The target was uroporphyrinogen-III synthase from Campylobacter avium.

Target sequence: MIYLISAKAHNFKAVENICLSKIRLNEIDVNLKDFDTLITSSKNALKSLLKSECELSLKMQILTLSKESAQDFKKLAFKNVKTPKKAYMKDLLNEFQNELKDKKILYLRAKKVSFDLAKKAKNLNIKEIIAYENVYKKHRIKN

Starting nanobody (VHH), numbered sequentially along the chain: QVQLQESGGGLVQPGGSLRLSCAASGTIYELLFMGWYRQAPGKERELVASILGEDLTYYAESVEGRFTISRDNVKNTLYLQMNSLKPEDTAMYYCRDNIRNSWGQGTQVTVSS

The two are predicted to dock like this:
């Protein structure tokens, strides 16, 4: 993810940080067919699937936070793709907790998260995998 | 079933370019999740690049910035543009339909000084 600074008024003295974020992807070494539901908070977890030689089941339920990630799964013809009303993992848990009660759940997450789904949902059968990490890099333009 | 046929391999000098094609045939509607793999002699097959949908791509670190995966769903063809080729890119290259788990026969790429 590239972040542009706010100095669009061509003030070159205010352009000291151009932040470039890169994603480090981990391989996913599980058989996705062993799970009923995939939970992911970001399309970056989907990129980890791209890196892996995972087999996919189109019948697998997909719960994801962003409409962009949901659209990518729908383009793969997954039949059951859902997002919460608010795009937060807390809201996903609150909205879908009863639906998930008897499911085998694969949770693909970032290394750093603000909501620890596995700790907050100990009553669910969740296998948690750290699938990606945001790696922050800076580029600076100097006079 | 889908059948995949690679083409475009060959012999090239270091720094050169090649474009691989993977033509898909059979009963298919769209090449949604495709990948290019390669296998050098005596080594395990490795993922080189993959594409999902229109624009979600992954590249192995060794080829990032030099190779570009693309797809033409009208022609049912997957492409791999390979630039700035190095001797270590020498391998048999295979395309794969990751949804149908179908593999092509491979096309040889040889980069020799």
């Amino acid at each position: 993810m590239i972040y542009l600074i706010s100095a669009k008024a061509h003030n070159f003295k205010a352009v000291e940080n151009i932040c470039l974020s890169k994603i480090r992807l981990n391989e996913i070494d599980v058989n996705l067919k062993d799970f009923d539901t995939l939970i992911t908070s970001s399309k970056n977890a989907l990129k980890s699937l791209l890196k892996s030689e995972c087999e996919l089941s189109l019948k697998m339920q997909i719960l994801t936070l962003s409409k962009e990630s949901a659209q990518d799964f729908k383009k793969l013809a997954f039949k059951n793709v859902k997002t919460p009303k608010k795009a937060y993992m807390k809201d996903l848990l609150n909205e879908f907790q009863n639906e998930l009660k008897d499911k085998k759940i694969l949770y693909l997450r970032a290394k750093k998260v603000s909501f620890d789904l596995a700790k907050k949902a100990k009553n669910l059968n969740i296998k948690e995998i750290i699938a990606y990490e945001n790696v922050y890099k800076k580029h600076r333009i100097k006079n | 079933q889908v059948q995949l046929q690679e083409s475009g391999g060959g012999l090239v000098q270091p720094g050169g370019s090649l474009r691989l094609s993977c033509a898909a045939s059979g009963t298919i509607y769209e090449l949604l999740f495709m990948g290019w793999y390669r296998q050098a002699p005596g080594k395990e097959r490795e993922l080189v690049a993959s594409i999902l949908g229109e624009d979600l791509t992954y590249y192995a670190e060794s080829v990032e910035g030099r190779f570009t995966i693309s797809r033409d769903n009208v022609k049912n063809t997957l492409y791999l543009q390979m630039n700035s080729l190095k001797p270590e890119d020498t391998a048999m290259y295979y395309c794969r339909d990751n949804i149908r788990n179908s593999w092509g026969q491979g096309t040889q790429v040889t980069v020799s000084s």

Every structure and binding outcome described here was computed, and none was measured.

## Candidate 1: L56M

L56M, in CDR2, left predicted binding essentially unchanged. Methionine offered a more flexible, unbranched hydrophobic side chain, but neither this candidate nor the starting design could be placed on the target with confidence, so there were no contacts to compare. The starting design remained the incumbent.

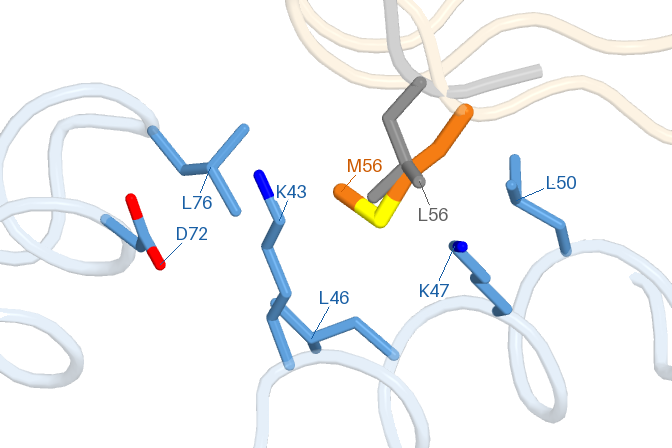
L56M is shown with the old side chain in gray, the new one in orange, and target residues including K43, L46 and K47 in blue. Here and below, any dashes link polar atoms that lie close in one sampled model; the description keeps to bonds found in a majority of the models.

## Candidate 2: L56I/T57F/R96H

The combination L56I/T57F/R96H underperformed in silico and was dropped. It reshaped one CDR2 side chain, put an aromatic ring beside it and replaced a CDR3 arginine with a mostly neutral histidine. The binding mode was still uncertain, and the decline could not be assigned to any one edit.

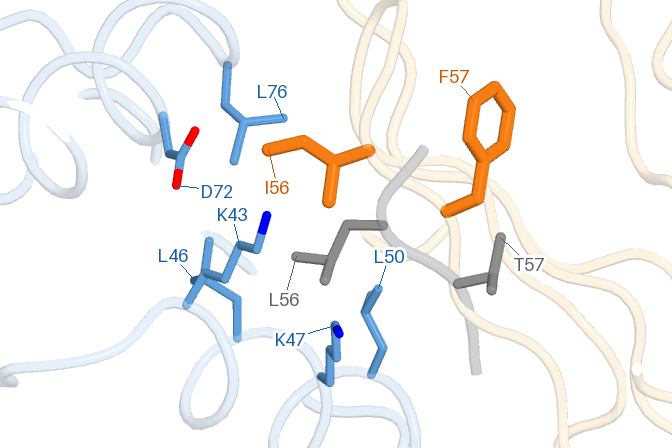
L56I and T57F are shown with target residues including K43, L46, K47 and L50.

## Candidate 3: E30K

With E30K, in CDR1, the design was about level with the incumbent by the score. Reversing this charge did not settle the nanobody into a reliable position, leaving no contacts to interpret. Glutamate was retained.

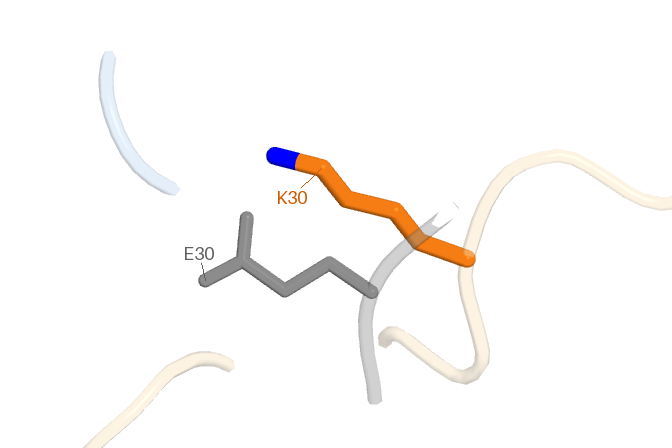
E30K is shown with no target residue near enough to be drawn.

## Candidate 4: L56I

L56I alone outperformed the starting design in silico and became the incumbent. A credible complex emerged, in which binder I56 rested against K43 and L46 on a target helix. Isoleucine branches closer to the backbone than leucine, and that stiffer shape may have fitted the target's leucine and the hydrocarbon stem of its lysine better than leucine or methionine did. In hindsight, the loss in candidate 2 pointed to T57F, R96H or both.

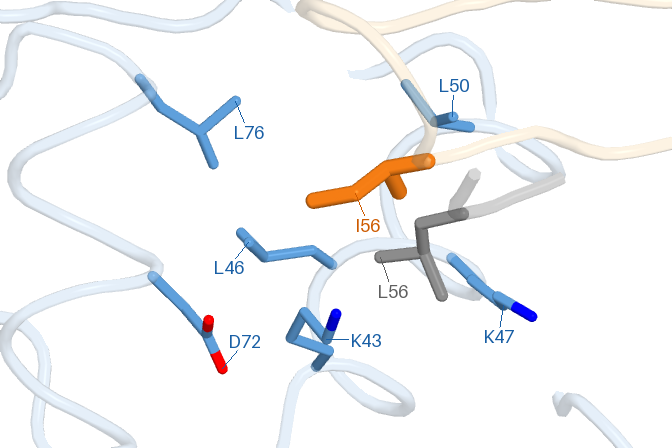
L56I is shown with target residues including K43, L46, K47 and L50.

## Candidate 5: I56W

I56W sharply reduced predicted binding. Where isoleucine had lain against target K43 and L46, tryptophan left the nanobody without a dependable placement. The indole was probably too bulky for this spot. Of four hydrophobic residues tried here, only isoleucine supported a defined complex, suggesting that shape mattered more than hydrophobicity alone.

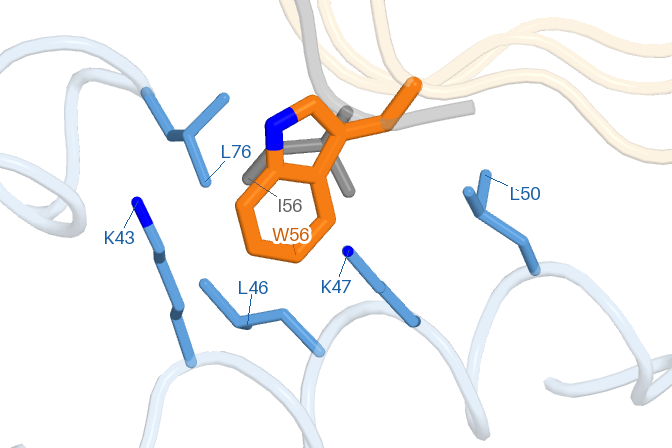
I56W is shown with target K43, L46, K47, L50 and L76.

## Candidate 6: I51N/I99T

The I51N/I99T candidate was expected to be a much weaker binder and was set aside. In the incumbent, CDR2 residue I51 only grazed target L50, and CDR3 residue I99 had no consistent partner. Making both polar nevertheless left the complex unresolved. Direct contacts did not explain this, although either isoleucine might have helped shape its own loop.

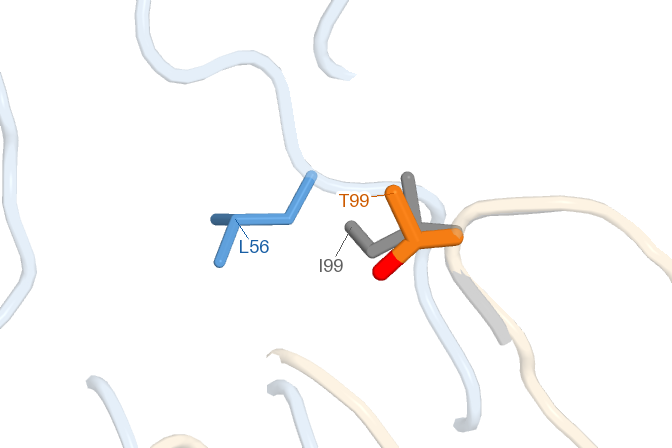
I99T is shown near target L56, with the variant overlaid on the earlier design's pose.

## Candidate 7: S50I

S50I, in CDR2, proved far inferior by the score. The binder's serine had made only glancing contact with target L50, and with isoleucine no reliable arrangement remained. A nearby target leucine did not guarantee room for more hydrophobic bulk, and the larger side chain may have crowded the interface or its own neighbors.

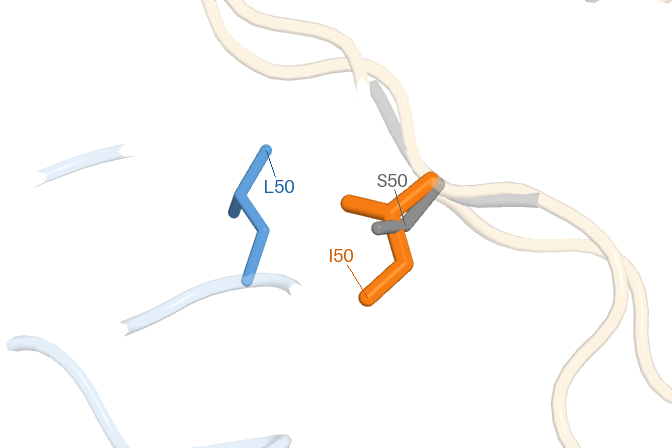
S50I is shown beside target L50, with the variant superimposed on the earlier design's pose.

## Candidate 8: L32Y/S50V

After L32Y/S50V, predicted binding was greatly reduced, and the incumbent stood. Binder L32, in CDR1, had leaned on L58 in a target loop, whereas the candidate could not be positioned confidently. Tyrosine may have been too large there, or valine may have repeated the trouble with a branched residue at binder position 50. The two effects could not be separated.

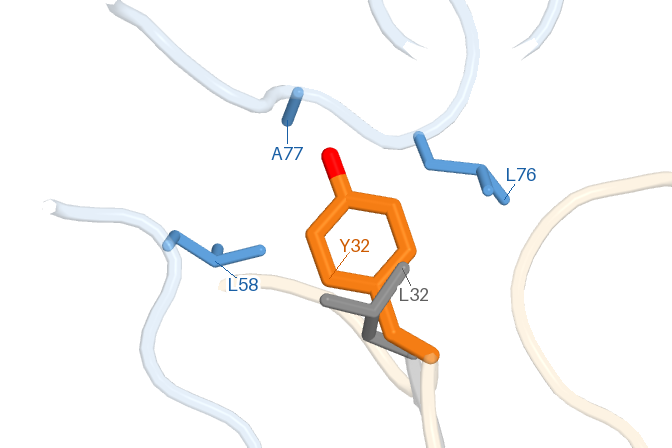
L32Y is shown with target L58, L76 and A77, overlaid on the earlier design's pose.

## Candidate 9: F33Y/N98R

F33Y/N98R was expected to be a much stronger binder, and both edits were carried forward. In CDR1, Y33 preserved the phenylalanine's packing against target L50 and L56 and added a hydrogen bond to the backbone of target C54. In CDR3, N98 had lacked a steady contact, but the longer R98 lay against target E53 and hydrogen-bonded to its backbone.

Loops often leave backbone groups free to pair, so the new hydroxyl and guanidinium groups plausibly anchored the nanobody on this target loop without sacrificing hydrophobic contact. Neither edit was tried alone, so the gain belonged to the pair.

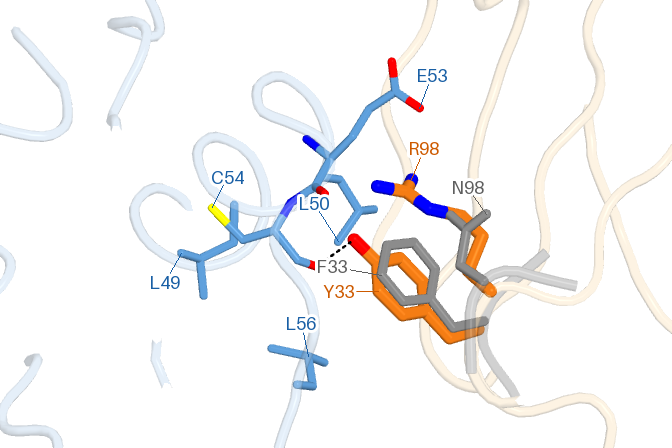
F33Y and N98R are shown with target L49, L50, E53, C54 and L56.

## Candidate 10: I51T

I51T underperformed the new incumbent in silico by a wide margin and was not adopted. Threonine brushed target L50 just as isoleucine had. The visible change lay in CDR3, where binder R98 traded its hydrogen bond to the backbone of target E53 for one to the backbone of target L50. The edit may therefore have acted indirectly by shifting the fit, though the switch was not shown to cause the loss.

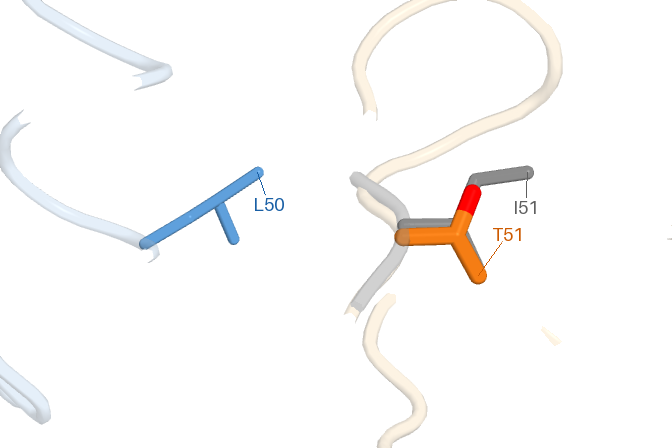
I51T is shown next to target L50.

## Candidate 11: E30I/I56L/R98F

E30I/I56L/R98F, with an edit in each CDR, was markedly inferior by the score and had no trustworthy binding mode. Binder E30 had merely skimmed target K75, but I56 had engaged target K43 and L46, and R98 had held target E53. Phenylalanine could not supply arginine's side-chain hydrogen bond, and leucine reversed the gain of candidate 4. Either was a plausible cause, and E30I could not be cleared.

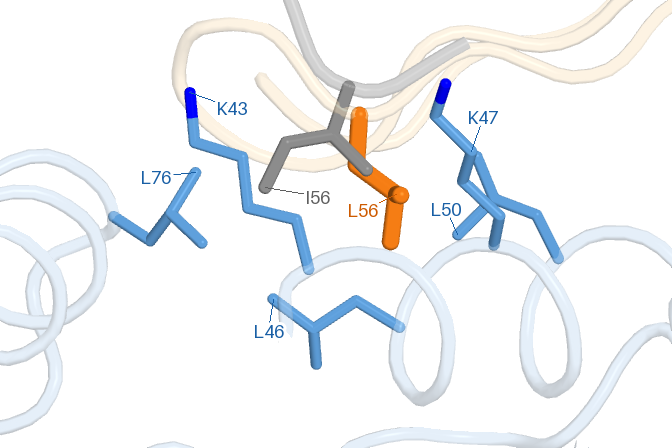
I56L is shown on the earlier design's pose with target residues including K43, L46 and K47.

## Candidate 12: Y33E/Y58R

Y33E/Y58R brought a steep reduction in predicted binding. Binder Y33 had covered target L50 and L56 while bonding to the C54 backbone, and Y58 in CDR2 had spanned target L25, on a strand, and the helical residues L50 and K51. With both rings replaced by charged groups, no convincing complex formed. Burying charge against leucines is costly, and the arginine may also have been repelled by target K51.

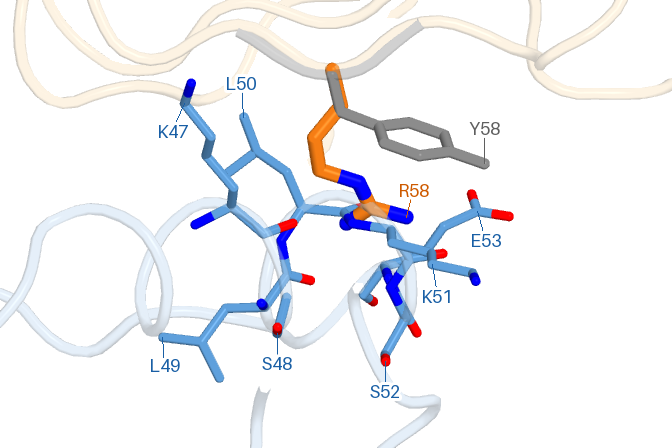
Y58R is shown on the earlier design's pose with target residues including K47, L50, K51 and E53.

## Candidate 13: L32I/I51T/R96L

L32I/I51T/R96L was superior by the score and took over as the incumbent. Binder I32 kept the contact with target L58 but gave up the one that L32 had by then made with target L76. Binder T51 still just reached target L50, and L96 had no regular partner where R96 had lightly touched target E53.

These contacts did not account for the gain. Because I51T alone had been strongly unfavorable, L32I, R96L or both apparently offset it or changed its effect, perhaps through packing within the nanobody.

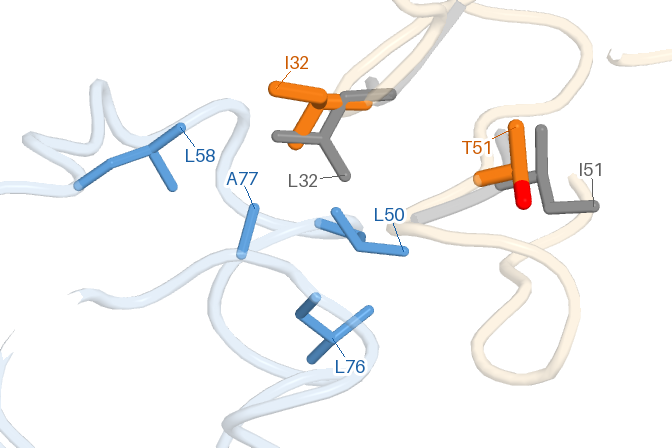
L32I and I51T are shown with target L50, L58, L76 and A77.

## Candidate 14: Y33I/Y58R/N101D

The Y33I/Y58R/N101D candidate was expected to bind far more weakly, and its position on the target became uncertain. Isoleucine kept binder position 33 hydrophobic but lacked both the ring and the hydroxyl for bonding to target C54. Y58R again removed the ring that met target L25, L50 and K51, while N101D put an acid where asparagine had grazed target E55. Any of the three could have contributed.

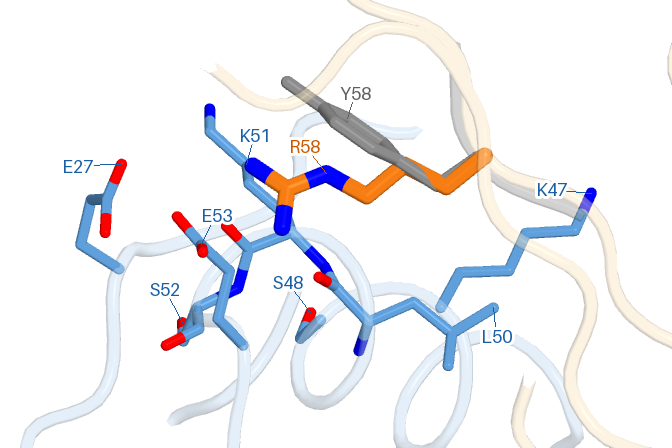
Y58R is shown with target residues including E27, L50 and K51, overlaid on the earlier design's pose.

## Candidate 15: T51Q

Predicted binding was about the same with T51Q, so threonine stayed. Despite its greater length, glutamine made the same marginal contact with target L50. In this background, binder position 51 seemed to contribute little directly.

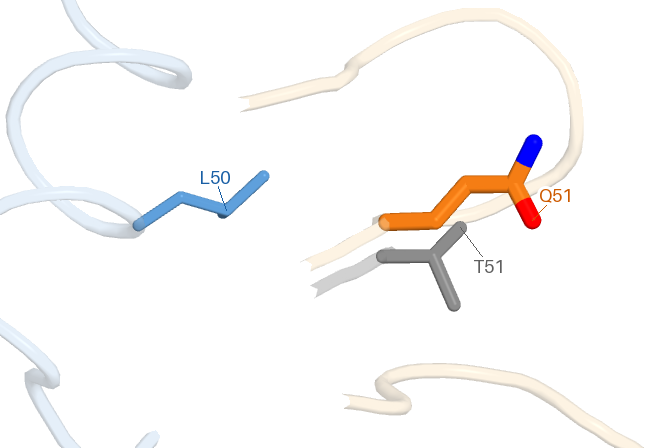
T51Q is shown alongside target L50.

## Candidate 16: D55T

D55T, in CDR2, roughly matched the incumbent in silico and was not kept. Both aspartate and threonine sat at the edge of contact with target K43. Since removing the negative charge made no clear difference, attraction to that lysine was probably unimportant.

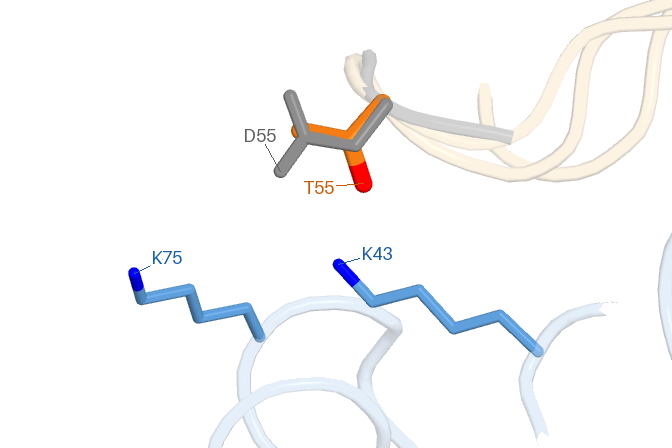
D55T is shown with target K43 and K75.

## Candidate 17: Y33F/G53N/D55N

Y33F/G53N/D55N fell far below the incumbent by the score, with no well-defined complex. Y33F removed the hydroxyl that had bonded to the backbone of target C54. In CDR2, G53N added a side chain where glycine had barely reached target L76, possibly crowding it or straining the loop. D55N, near target K43, seemed the least likely cause given the neutral D55T result, but no edit was isolated.

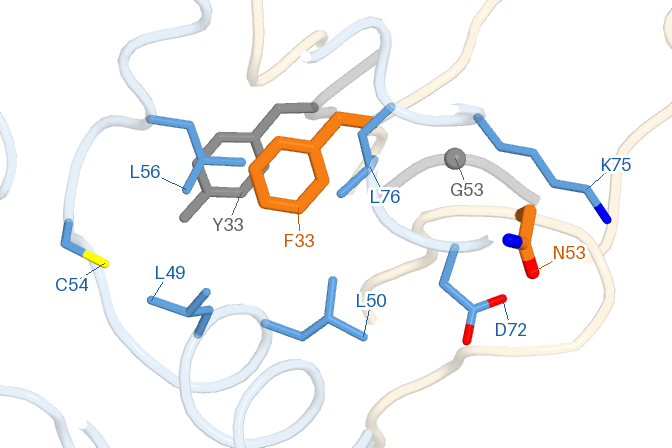
Y33F and G53N are shown with target residues including L50, C54, L56 and L76.

## The final design and what the target favored

The best design was candidate 13, which carried L32I/F33Y/I51T/L56I/R96L/N98R and was expected to be a far stronger binder than the start. Its interface was predicted with moderate confidence.

Final sequence: QVQLQESGGGLVQPGGSLRLSCAASGTIYELIYMGWYRQAPGKERELVASTLGEDITYYAESVEGRFTISRDNVKNTLYLQMNSLKPEDTAMYYCLDRIRNSWGQGTQVTVSS

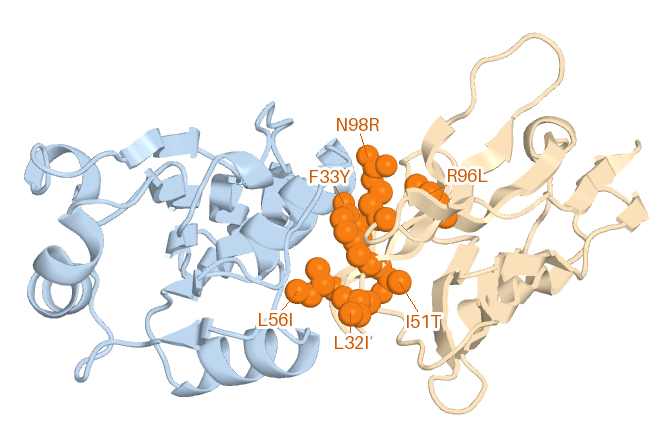
The whole final complex is shown with the target in pale blue, the binder in pale orange, and side chains that differ from the start as orange spheres.

The predictions favored hydrophobic and aromatic cover for the leucine-rich surface around target L50. Binder L52 lay against target L46, L50, L56 and L76, binder Y58 against target L25, L50 and K51, and binder I32 against target L58. The clearest single preference was for isoleucine at binder position 56, against target K43, L46 and K47.

They also favored hydrogen bonds to the adjoining target loop, with tyrosine at binder position 33 reaching the C54 backbone and arginine at 98 reaching the E53 backbone. The binder's framework helped enclose target E53, with Y37 bonding to it and L47 resting against it. These two residues, like L52, were never edited, so their importance was inferred from contacts alone.

The predictions disfavored tryptophan at binder position 56, branched hydrophobic replacements for S50, and I51T without its companion edits. Every candidate that gave up Y33, Y58 or R98 also fared much worse, although always with other edits present. Overall, they favored a binder that kept position 50 small, met the target's leucines with well-fitted aliphatic side chains and tyrosine rings, and preserved its hydrogen bonds to target E53 and C54.